The target is a Bacteroidota protein, the cytotoxic translational repressor of a toxin-antitoxin stability system: MTAEIYLGEEFKRQFKRLAKKYRSLPADFKVLLQSLEADPIQGADLGNGMHKVRMAIASKGKGKSGGARVIAYHVFATHDHLEITLLTIYDKGELANVSDSYLKSLLAGLL

The starting binder is a nanobody (VHH): QVQLVESGGGLVQPGGSLRLSCAASGRVSSLFQLNWVRQPPGKGLEWVSGIFFIIDSKTYADSVEGRFTIIRDNDKKMVYLQMTSLKTEDTAVYYCAKGLSDGNVEGLDYEGQGTQVTVSS

This is the structural model for those sequences.
């Protein structure tokens, strides 16, 4: 199985904001991308093709549980090819969870 | 799928300048980082420079820092490598490659023919 990863507009916006706050974020994201290449379907299943993936923020020093969350949307383009769109990223310390309506709005804007 | 095509190589004298181009086509939204790598004659591939697009972060191998500049043109979907103060040891086939790197070539994906740079007096 091959996987291709795309970035949604809200993900890019939130990533830029968080990168100003946490200097390690670009390196932390590269670790996440390598993890997704090895294990494309990971994290808590939220339904509707979405998963909540944990990402450590090294600058915070709190491991994956105290770092960021990334919402990933999965589409099987073919039997052997998965397309993953990263819809958003949030700092667990700033926001405990995201609402279903927010997630649906991100997906609607993508589709 | 993203396709990357290199161009702009040539023959230059030591101290000269040359600008390489990398044209991206296809689903460019999946391209997070573009890298320049090179293969000197009879040697293995080495990483030269990279740009991480989300935050426009540019990095360079120690051997080229201060002499090479990676440049992004989003409107034309082009990335350039501006090379100055060229040395004979810069002679190589240069490739643009997708994938994450902080100074190595492992896992980088390049499919182009490369572009030859020859620095010779």
């Amino acid at each position: 199985m091959t996987a291709e990863i795309y970035l949604g507009e809200e993900f890019k916006r939130q990533f830029k904001r968080l990168a100003k706050k946490y200097r390690s974020l670009p390196a932390d994201f590269k670790v996440l991308l390598q993890s997704l290449e090895a294990d494309p379907i990971q994290g808590a299943d939220l339904g509707n093709g979405m998963h909540k993936v944990r990402m450590a923020i090294a600058s915070k020093g709190k491991g994956k549980s105290g770092g960021a969350r990334v919402i990933a949307y999965h589409v099987f383009a073919t039997h052997d090819h998965l397309e993953i769109t990263l819809l958003t990223i949030y700092d667990k310390g700033e926001l405990a969870n995201v609402s279903d309506s927010y997630l649906k709005s991100l997906l609607a804007g993508l589709l | 799928q993203v396709q990357l095509v290199e161009s702009g190589g040539g023959l230059v004298q030591p101290g000269g300048s040359l600008r390489l181009s990398c044209a991206a086509s296809g689903r460019v939204s999946s391209l997070f980082q573009l890298n320049w790598v090179r293969q000197p004659p009879g040697k293995g591939l080495e990483w030269v420079s990279g740009i991480f697009f989300i935050i426009d972060s540019k990095t360079y191998a120690d051997s080229v820092e201060g002499r090479f500049t990676i440049i992004r043109d989003n409107d034309k979907k082009m990335v350039y490598l501006q090379m100055t103060s060229l040395k004979t040891e810069d002679t190589a086939v240069y490739y643009c490659a997708k994938g994450l790197s902080d100074g190595n070539v492992e896992g980088l994906d390049y499919e182009g023919q490369g572009t030859q740079v020859t620095v010779s007096s």

The site spans a strand and neighboring helices of the target. Its hydrophobic center, formed by Ile5, Leu7, Phe15, Pro26, Phe29 and Leu33, is covered by binder Phe32, Phe52, Ile54, Ile55 and Leu100. Around it, binder Arg27 forms salt bridges with target Glu4 and Glu83, while binder Gln33 and Asp102 engage target Lys30. Numbering is sequential along each chain, without an antibody scheme.

All structures and outcomes here are computed, and none has been tested experimentally. Each mutant is compared with its parent, the best design so far.

## Mutant 1: F52L

Binder Phe52 lies against target Phe15, Pro26, Phe29 and Lys30. With leucine, the mutant ranks higher and becomes the parent. Leu52 keeps all these contacts except Phe15, and binder Ile54 gains target Phe11, although binder Arg27 loses its bridge to target Glu83. The smaller side chain may let its neighbors settle closer.

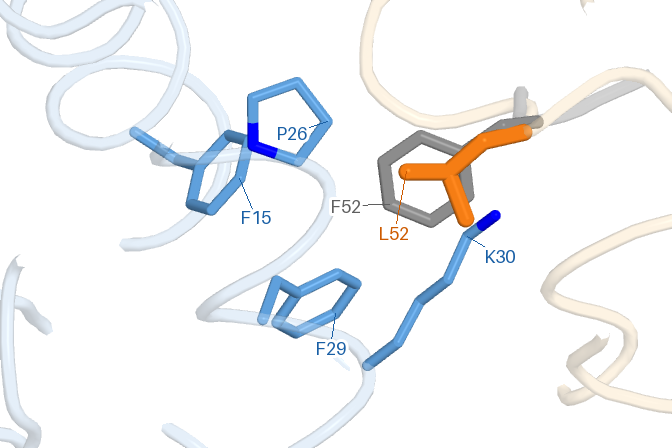
F52L, with the old side chain in gray, the new one in orange, and target Phe15, Pro26, Phe29 and Lys30 in blue. In every panel, a dashed line is a polar contact in that particular model; the text counts only contacts that most of the models share.

## Mutant 2: L100Y

Binder Leu100 rests on target Lys30 and Leu33. Tyrosine brings a large predicted loss, and the binder cannot be placed reliably. Perhaps the ring lacks room in this parent, where binder Phe32 also leans on target Leu33.

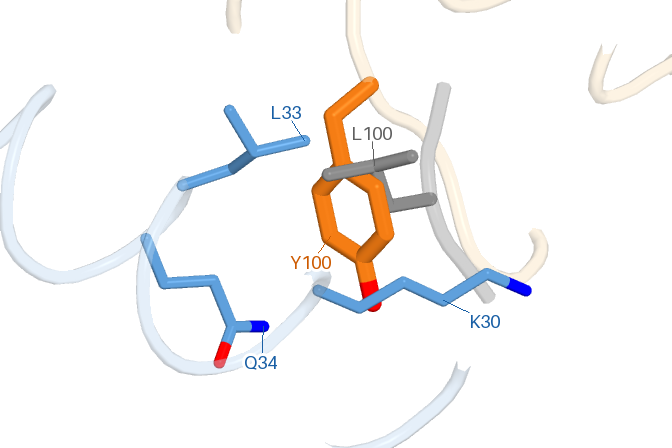
L100Y beside target Lys30, Leu33 and Gln34.

## Mutant 3: L100Y/S101T

The same change at Leu100 is paired with one at binder Ser101, which grazes target Lys30. The mutant underperforms badly in silico. No dependable pose emerges, so threonine evidently does not compensate for the tyrosine.

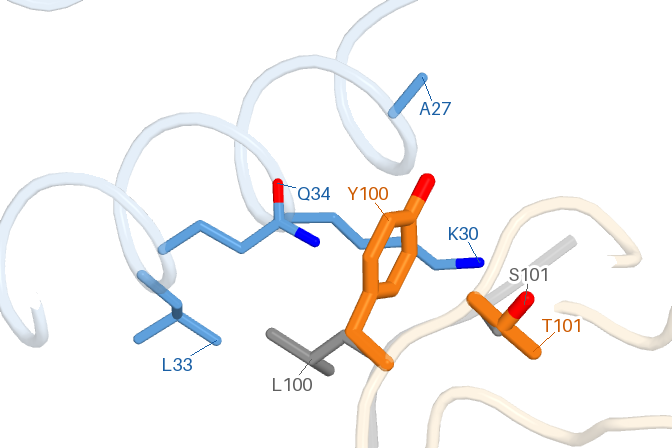
L100Y/S101T laid onto the parent's pose, near target Ala27, Lys30, Leu33 and Gln34.

## Mutant 4: F32L/Q33D/I54Y

Binder Phe32 covers target Ile5, Leu7 and Leu33, Gln33 hydrogen-bonds to target Lys30, and Ile54 touches target Leu7, Phe11, Phe15 and Phe29. Predicted binding is much weaker, and the pose is uncertain. Tyrosine may be too bulky for position 54, but its effect is not isolated.

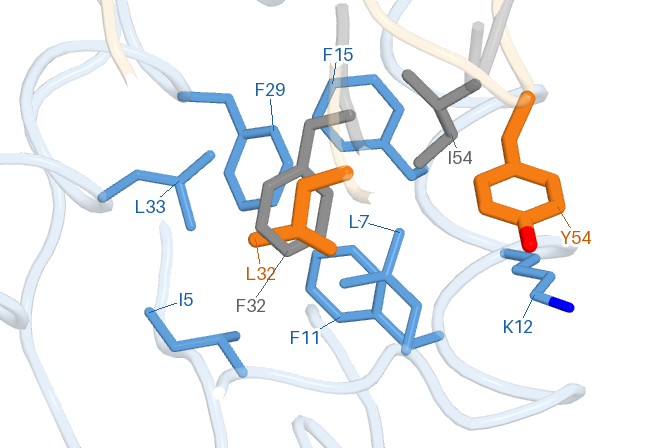
I54Y and F32L among target Ile5, Leu7, Phe11, Phe15, Phe29 and Leu33.

## Mutant 5: I55T/L100V

Binder Ile55 contacts target Phe15, Lys16 and Pro26, while Leu100 contacts target Lys30 and Leu33. This mutant ranks far lower, with no trustworthy placement. Both changes remove nonpolar surface, and either could loosen the packing.

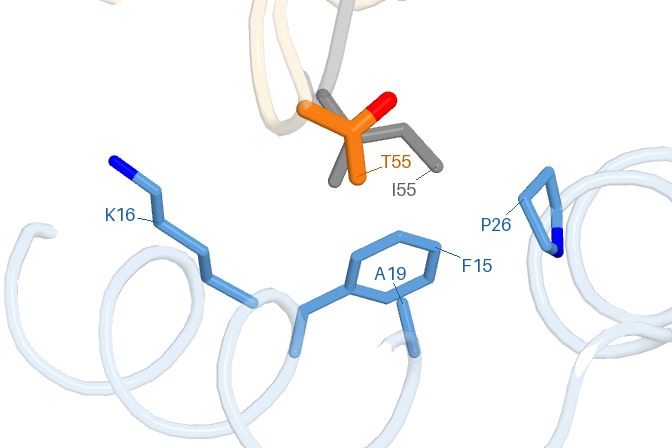
I55T beside target Phe15, Lys16, Ala19 and Pro26.

## Mutant 6: R27Y/F32Y/I54T

In the parent, Arg27 only brushes target Glu4 and Tyr6, whereas Phe32 and Ile54 sit on the hydrophobic center. The predicted loss is large and leaves the pose unresolved. Burying hydroxyl groups in that center is a plausible cost, though the arginine may matter too.

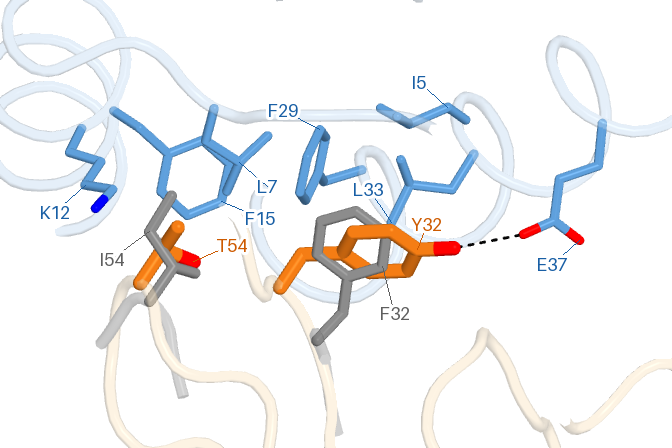
I54T and F32Y among target Ile5, Leu7, Phe15, Phe29 and Leu33.

## Mutant 7: F32D

Aspartate replaces the binder ring that covers target Ile5, Leu7 and Leu33. The modelled interface deteriorates sharply, and no convincing complex forms. A short, charged side chain probably gives up its water here without finding a partner.

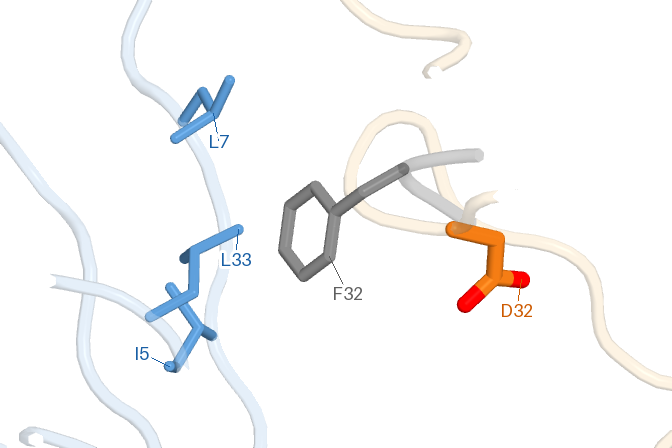
F32D facing target Ile5, Leu7 and Leu33.

## Mutant 8: F32E/S101M

Binder Phe32, on that same patch, changes together with Ser101, at the fringe of target Lys30. The mutant ranks far lower and has no reliable pose. Glutamate's extra length apparently does not make a charge acceptable here.

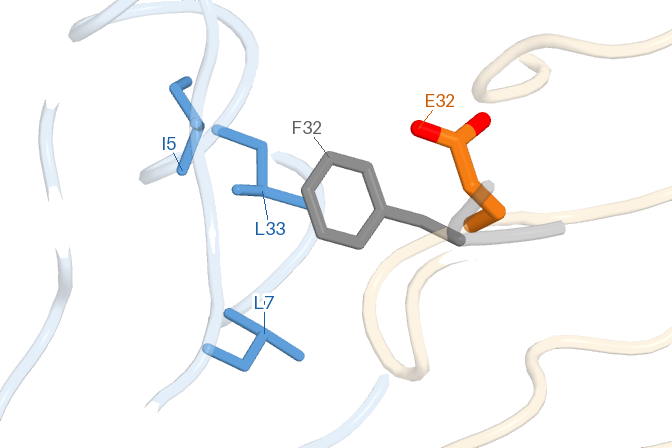
F32E laid onto the parent's pose, facing target Ile5, Leu7 and Leu33.

## Mutant 9: Q33E/I55G/L100Y

Binder Gln33 and Leu100 both contact target Lys30, and Ile55 meets target Phe15, Lys16 and Pro26. Predicted binding is far weaker, with the placement in doubt. L100Y alone already harms this parent, and glycine may add to the cost by removing a packing side chain.

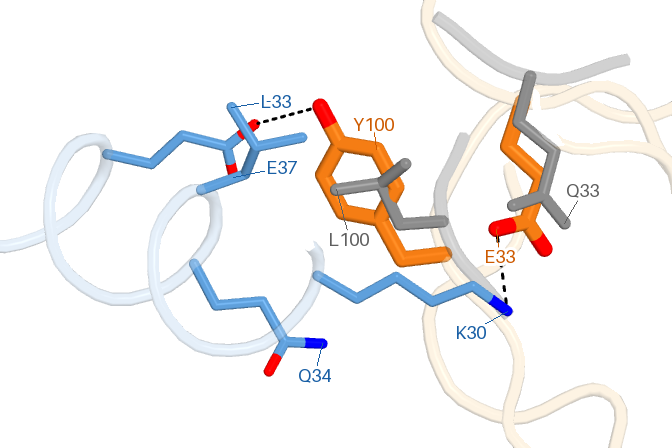
L100Y and Q33E near target Lys30, Leu33, Gln34 and Glu37.

## Mutant 10: S101M

Binder Ser101 has only marginal contact with target Lys30. Methionine leaves the ranking essentially unchanged, and the parent stays. Met101 merely skims target Gln34, suggesting that this side chain contributes little.

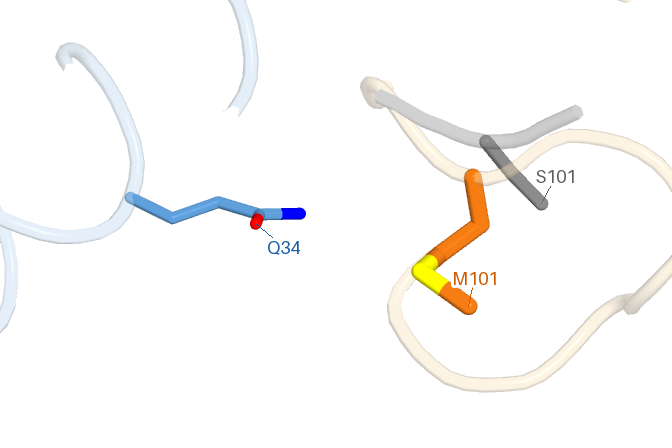
S101M beside target Gln34.

## Mutant 11: F32D/Q33D

Aspartates replace binder Phe32, on the hydrophobic center, and Gln33, the partner of target Lys30. A large predicted loss follows, without a credible pose. F32D alone does the same, so little can be learned about Asp33.

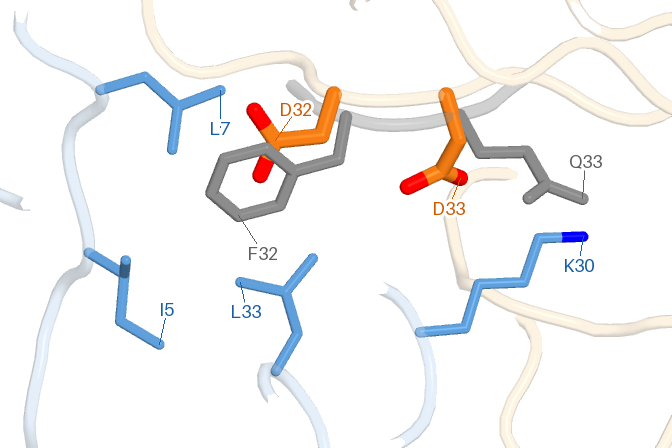
F32D/Q33D laid onto the parent's pose, near target Ile5, Leu7, Lys30 and Leu33.

## Mutant 12: F32Y/S57D

Binder Phe32 touches target Ile5, Leu7 and Leu33, while Ser57 has no consistent partner. The mutant underperforms by a wide margin in silico. Asp57 bridges to target Lys30 and Arg27 regains target Glu83, but Tyr32 loses target Leu7. Binder Gln33 and Leu100 also release target Lys30, and Ile54 leaves target Phe29. The added salt bridges seem unable to repay these losses.

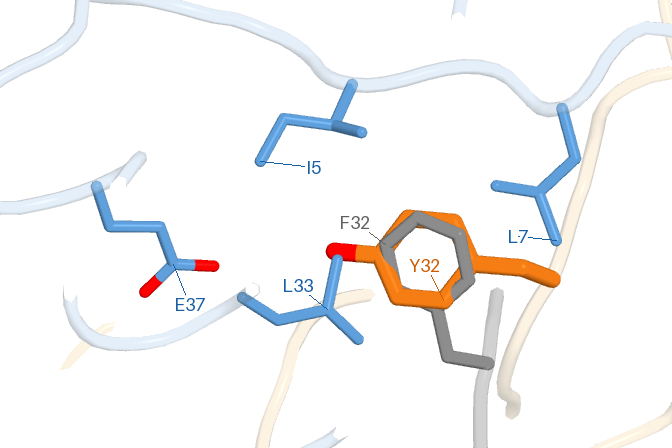
F32Y near target Ile5, Leu7, Leu33 and Glu37.

## Mutant 13: F32Y/L34I

The same change at Phe32 now accompanies one at binder Leu34, which makes no lasting target contact. This mutant ranks lower. Tyr32 keeps the ring's contacts and adds a hydrogen bond to the backbone of target Ile5, so the contacts do not explain the loss. Hydroxyl burial or an internal effect of Ile34 could be responsible.

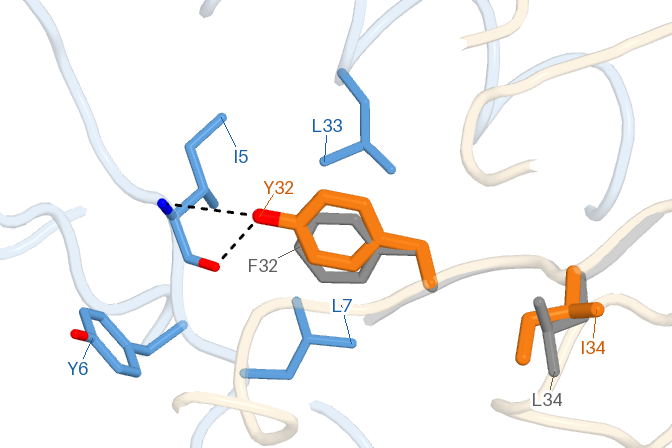
F32Y/L34I with target Ile5, Tyr6, Leu7 and Leu33.

## Mutant 14: I55D/S57V

Binder Ile55 lies against target Phe15, Lys16 and Pro26, and Ser57 is largely free of the target. The modelled interface deteriorates severely, leaving no clear pose. Despite the nearby lysine, aspartate probably suits the phenylalanine and proline poorly, though valine may share the blame.

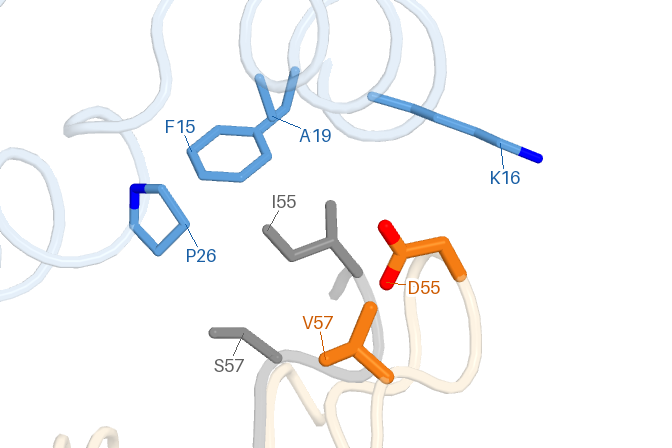
I55D/S57V near target Phe15, Lys16, Ala19 and Pro26.

## Mutant 15: F32L

Leucine replaces binder Phe32 over target Ile5, Leu7 and Leu33. Predicted binding is about the same, so the parent is retained. Leu32 keeps those contacts and adds target Phe29 as the pose shifts. Binder Ser29 gains hydrogen bonds to target Glu9 and Lys12, and binder Ser30 pairs backbones with target Leu7. However, binder Gln33 loses target Lys30, and Leu52 loses target Pro26 and Phe29. Gains and losses appear to cancel.

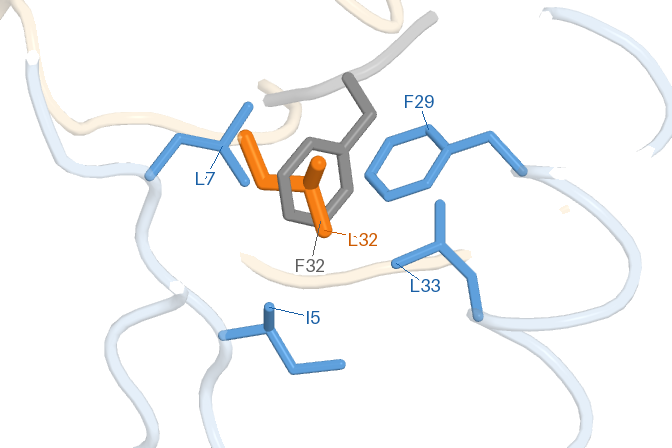
F32L facing target Ile5, Leu7, Phe29 and Leu33.

## Mutant 16: Q33E/I55V

Binder Gln33 hydrogen-bonds to target Lys30, and Ile55 touches target Phe15, Lys16 and Pro26. The mutant outperforms the parent in silico and replaces it. Glu33 takes over the salt bridge to target Lys30 from binder Asp102. Val55 preserves the isoleucine's contacts, and binder Ser57 reaches target Pro26. A better-placed charge pair may explain the gain, but neither change is tested alone.

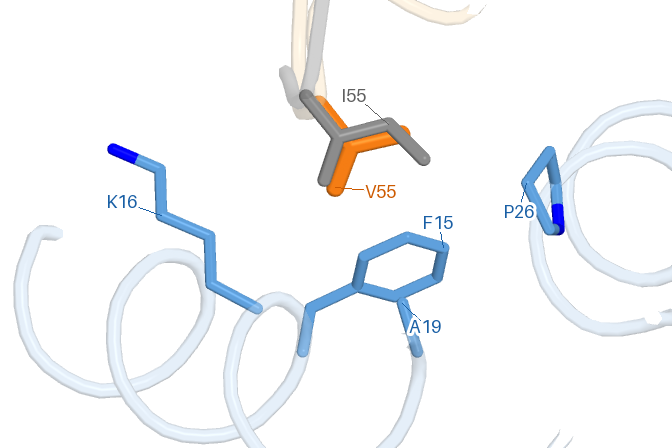
I55V beside target Phe15, Lys16, Ala19 and Pro26.

## Mutant 17: F32L/L100Y

Binder Phe32 covers target Ile5, Leu7 and Leu33, and Leu100 meets target Lys30 and Leu33. The result is a predicted gain, and both changes are carried forward. Leu32 holds the same patch, while Tyr100 lies along target Leu33, Gln34 and Glu37, with a backbone hydrogen bond to Gln34. Binder Arg27, Ser30 and Ile54 add contacts with target Glu83, Tyr6 and Lys12, respectively.

Earlier, F32L alone was neutral and L100Y very costly. Shrinking residue 32 may make room for the tyrosine, although the inherited Q33E/I55V could also contribute.

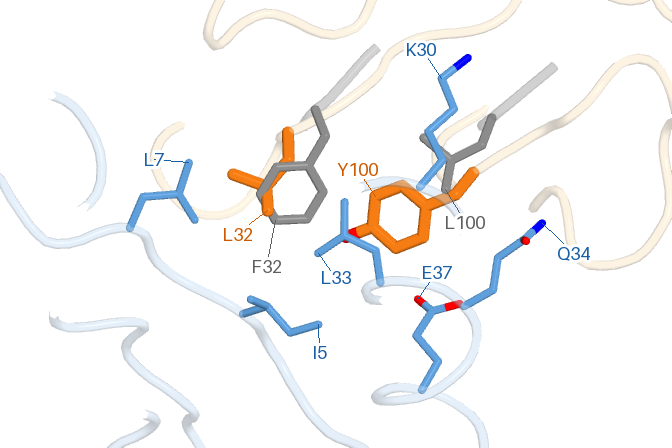
L100Y and F32L among target Ile5, Leu7, Lys30, Leu33, Gln34 and Glu37.

## Mutant 18: I54V/S57D/D109T

Binder Ile54 touches target Leu7, Phe11, Lys12 and Phe15, Ser57 rests on target Pro26, and Asp109 has no regular target contact. The modelled interface improves, and all three changes are kept. Val54 gives up only target Phe11, Asp57 stays on target Pro26, and Thr109 remains unengaged. Binder Leu52 regains target Phe29, which hints at a closer fit, but no single change can be credited.

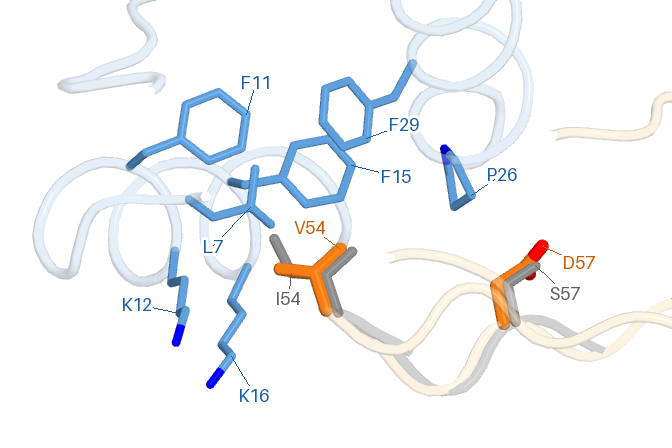
I54V and S57D near target Leu7, Phe11, Lys12, Phe15, Pro26 and Phe29.

## What the target wants

Mutant 18 is the best design overall and ranks far higher than the start. It carries F32L/Q33E/F52L/I54V/I55V/S57D/L100Y/D109T.

Its sequence is: QVQLVESGGGLVQPGGSLRLSCAASGRVSSLLELNWVRQPPGKGLEWVSGILFVVDDKTYADSVEGRFTIIRDNDKKMVYLQMTSLKTEDTAVYYCAKGYSDGNVEGLTYEGQGTQVTVSS

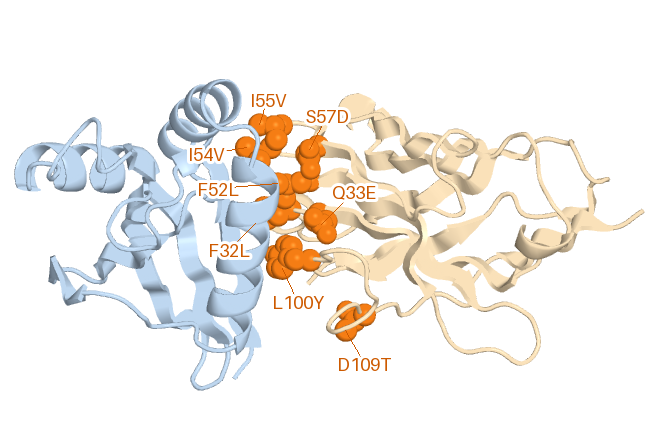
The final complex, with the target in pale blue, the binder in pale orange, and side chains that differ from the start as orange spheres.

The predictions favor modestly sized aliphatic side chains on the hydrophobic center. Binder Leu32 covers target Ile5, Leu7 and Leu33, Leu52 covers target Pro26 and Phe29, and Val54 and Val55 share target Phe15. At the rim they favor complementary charges, with binder Glu33 against target Lys30 and binder Arg27 against target Glu4 and Glu83. Binder Tyr100 extends the interface along the helix bearing target Gln34, but is favored only in designs that also carry Leu32, Glu33 and Val55.

The predictions argue against an acid at binder position 32 and against Tyr100 alongside Phe32. Less directly, since the evidence comes from combined changes, they disfavor tyrosine at 32, tyrosine or threonine at 54, and polar residues or glycine at 55. Overall, they favor a binder that keeps its center nonpolar, matches the sizes of neighboring side chains, and places its charges at the edge.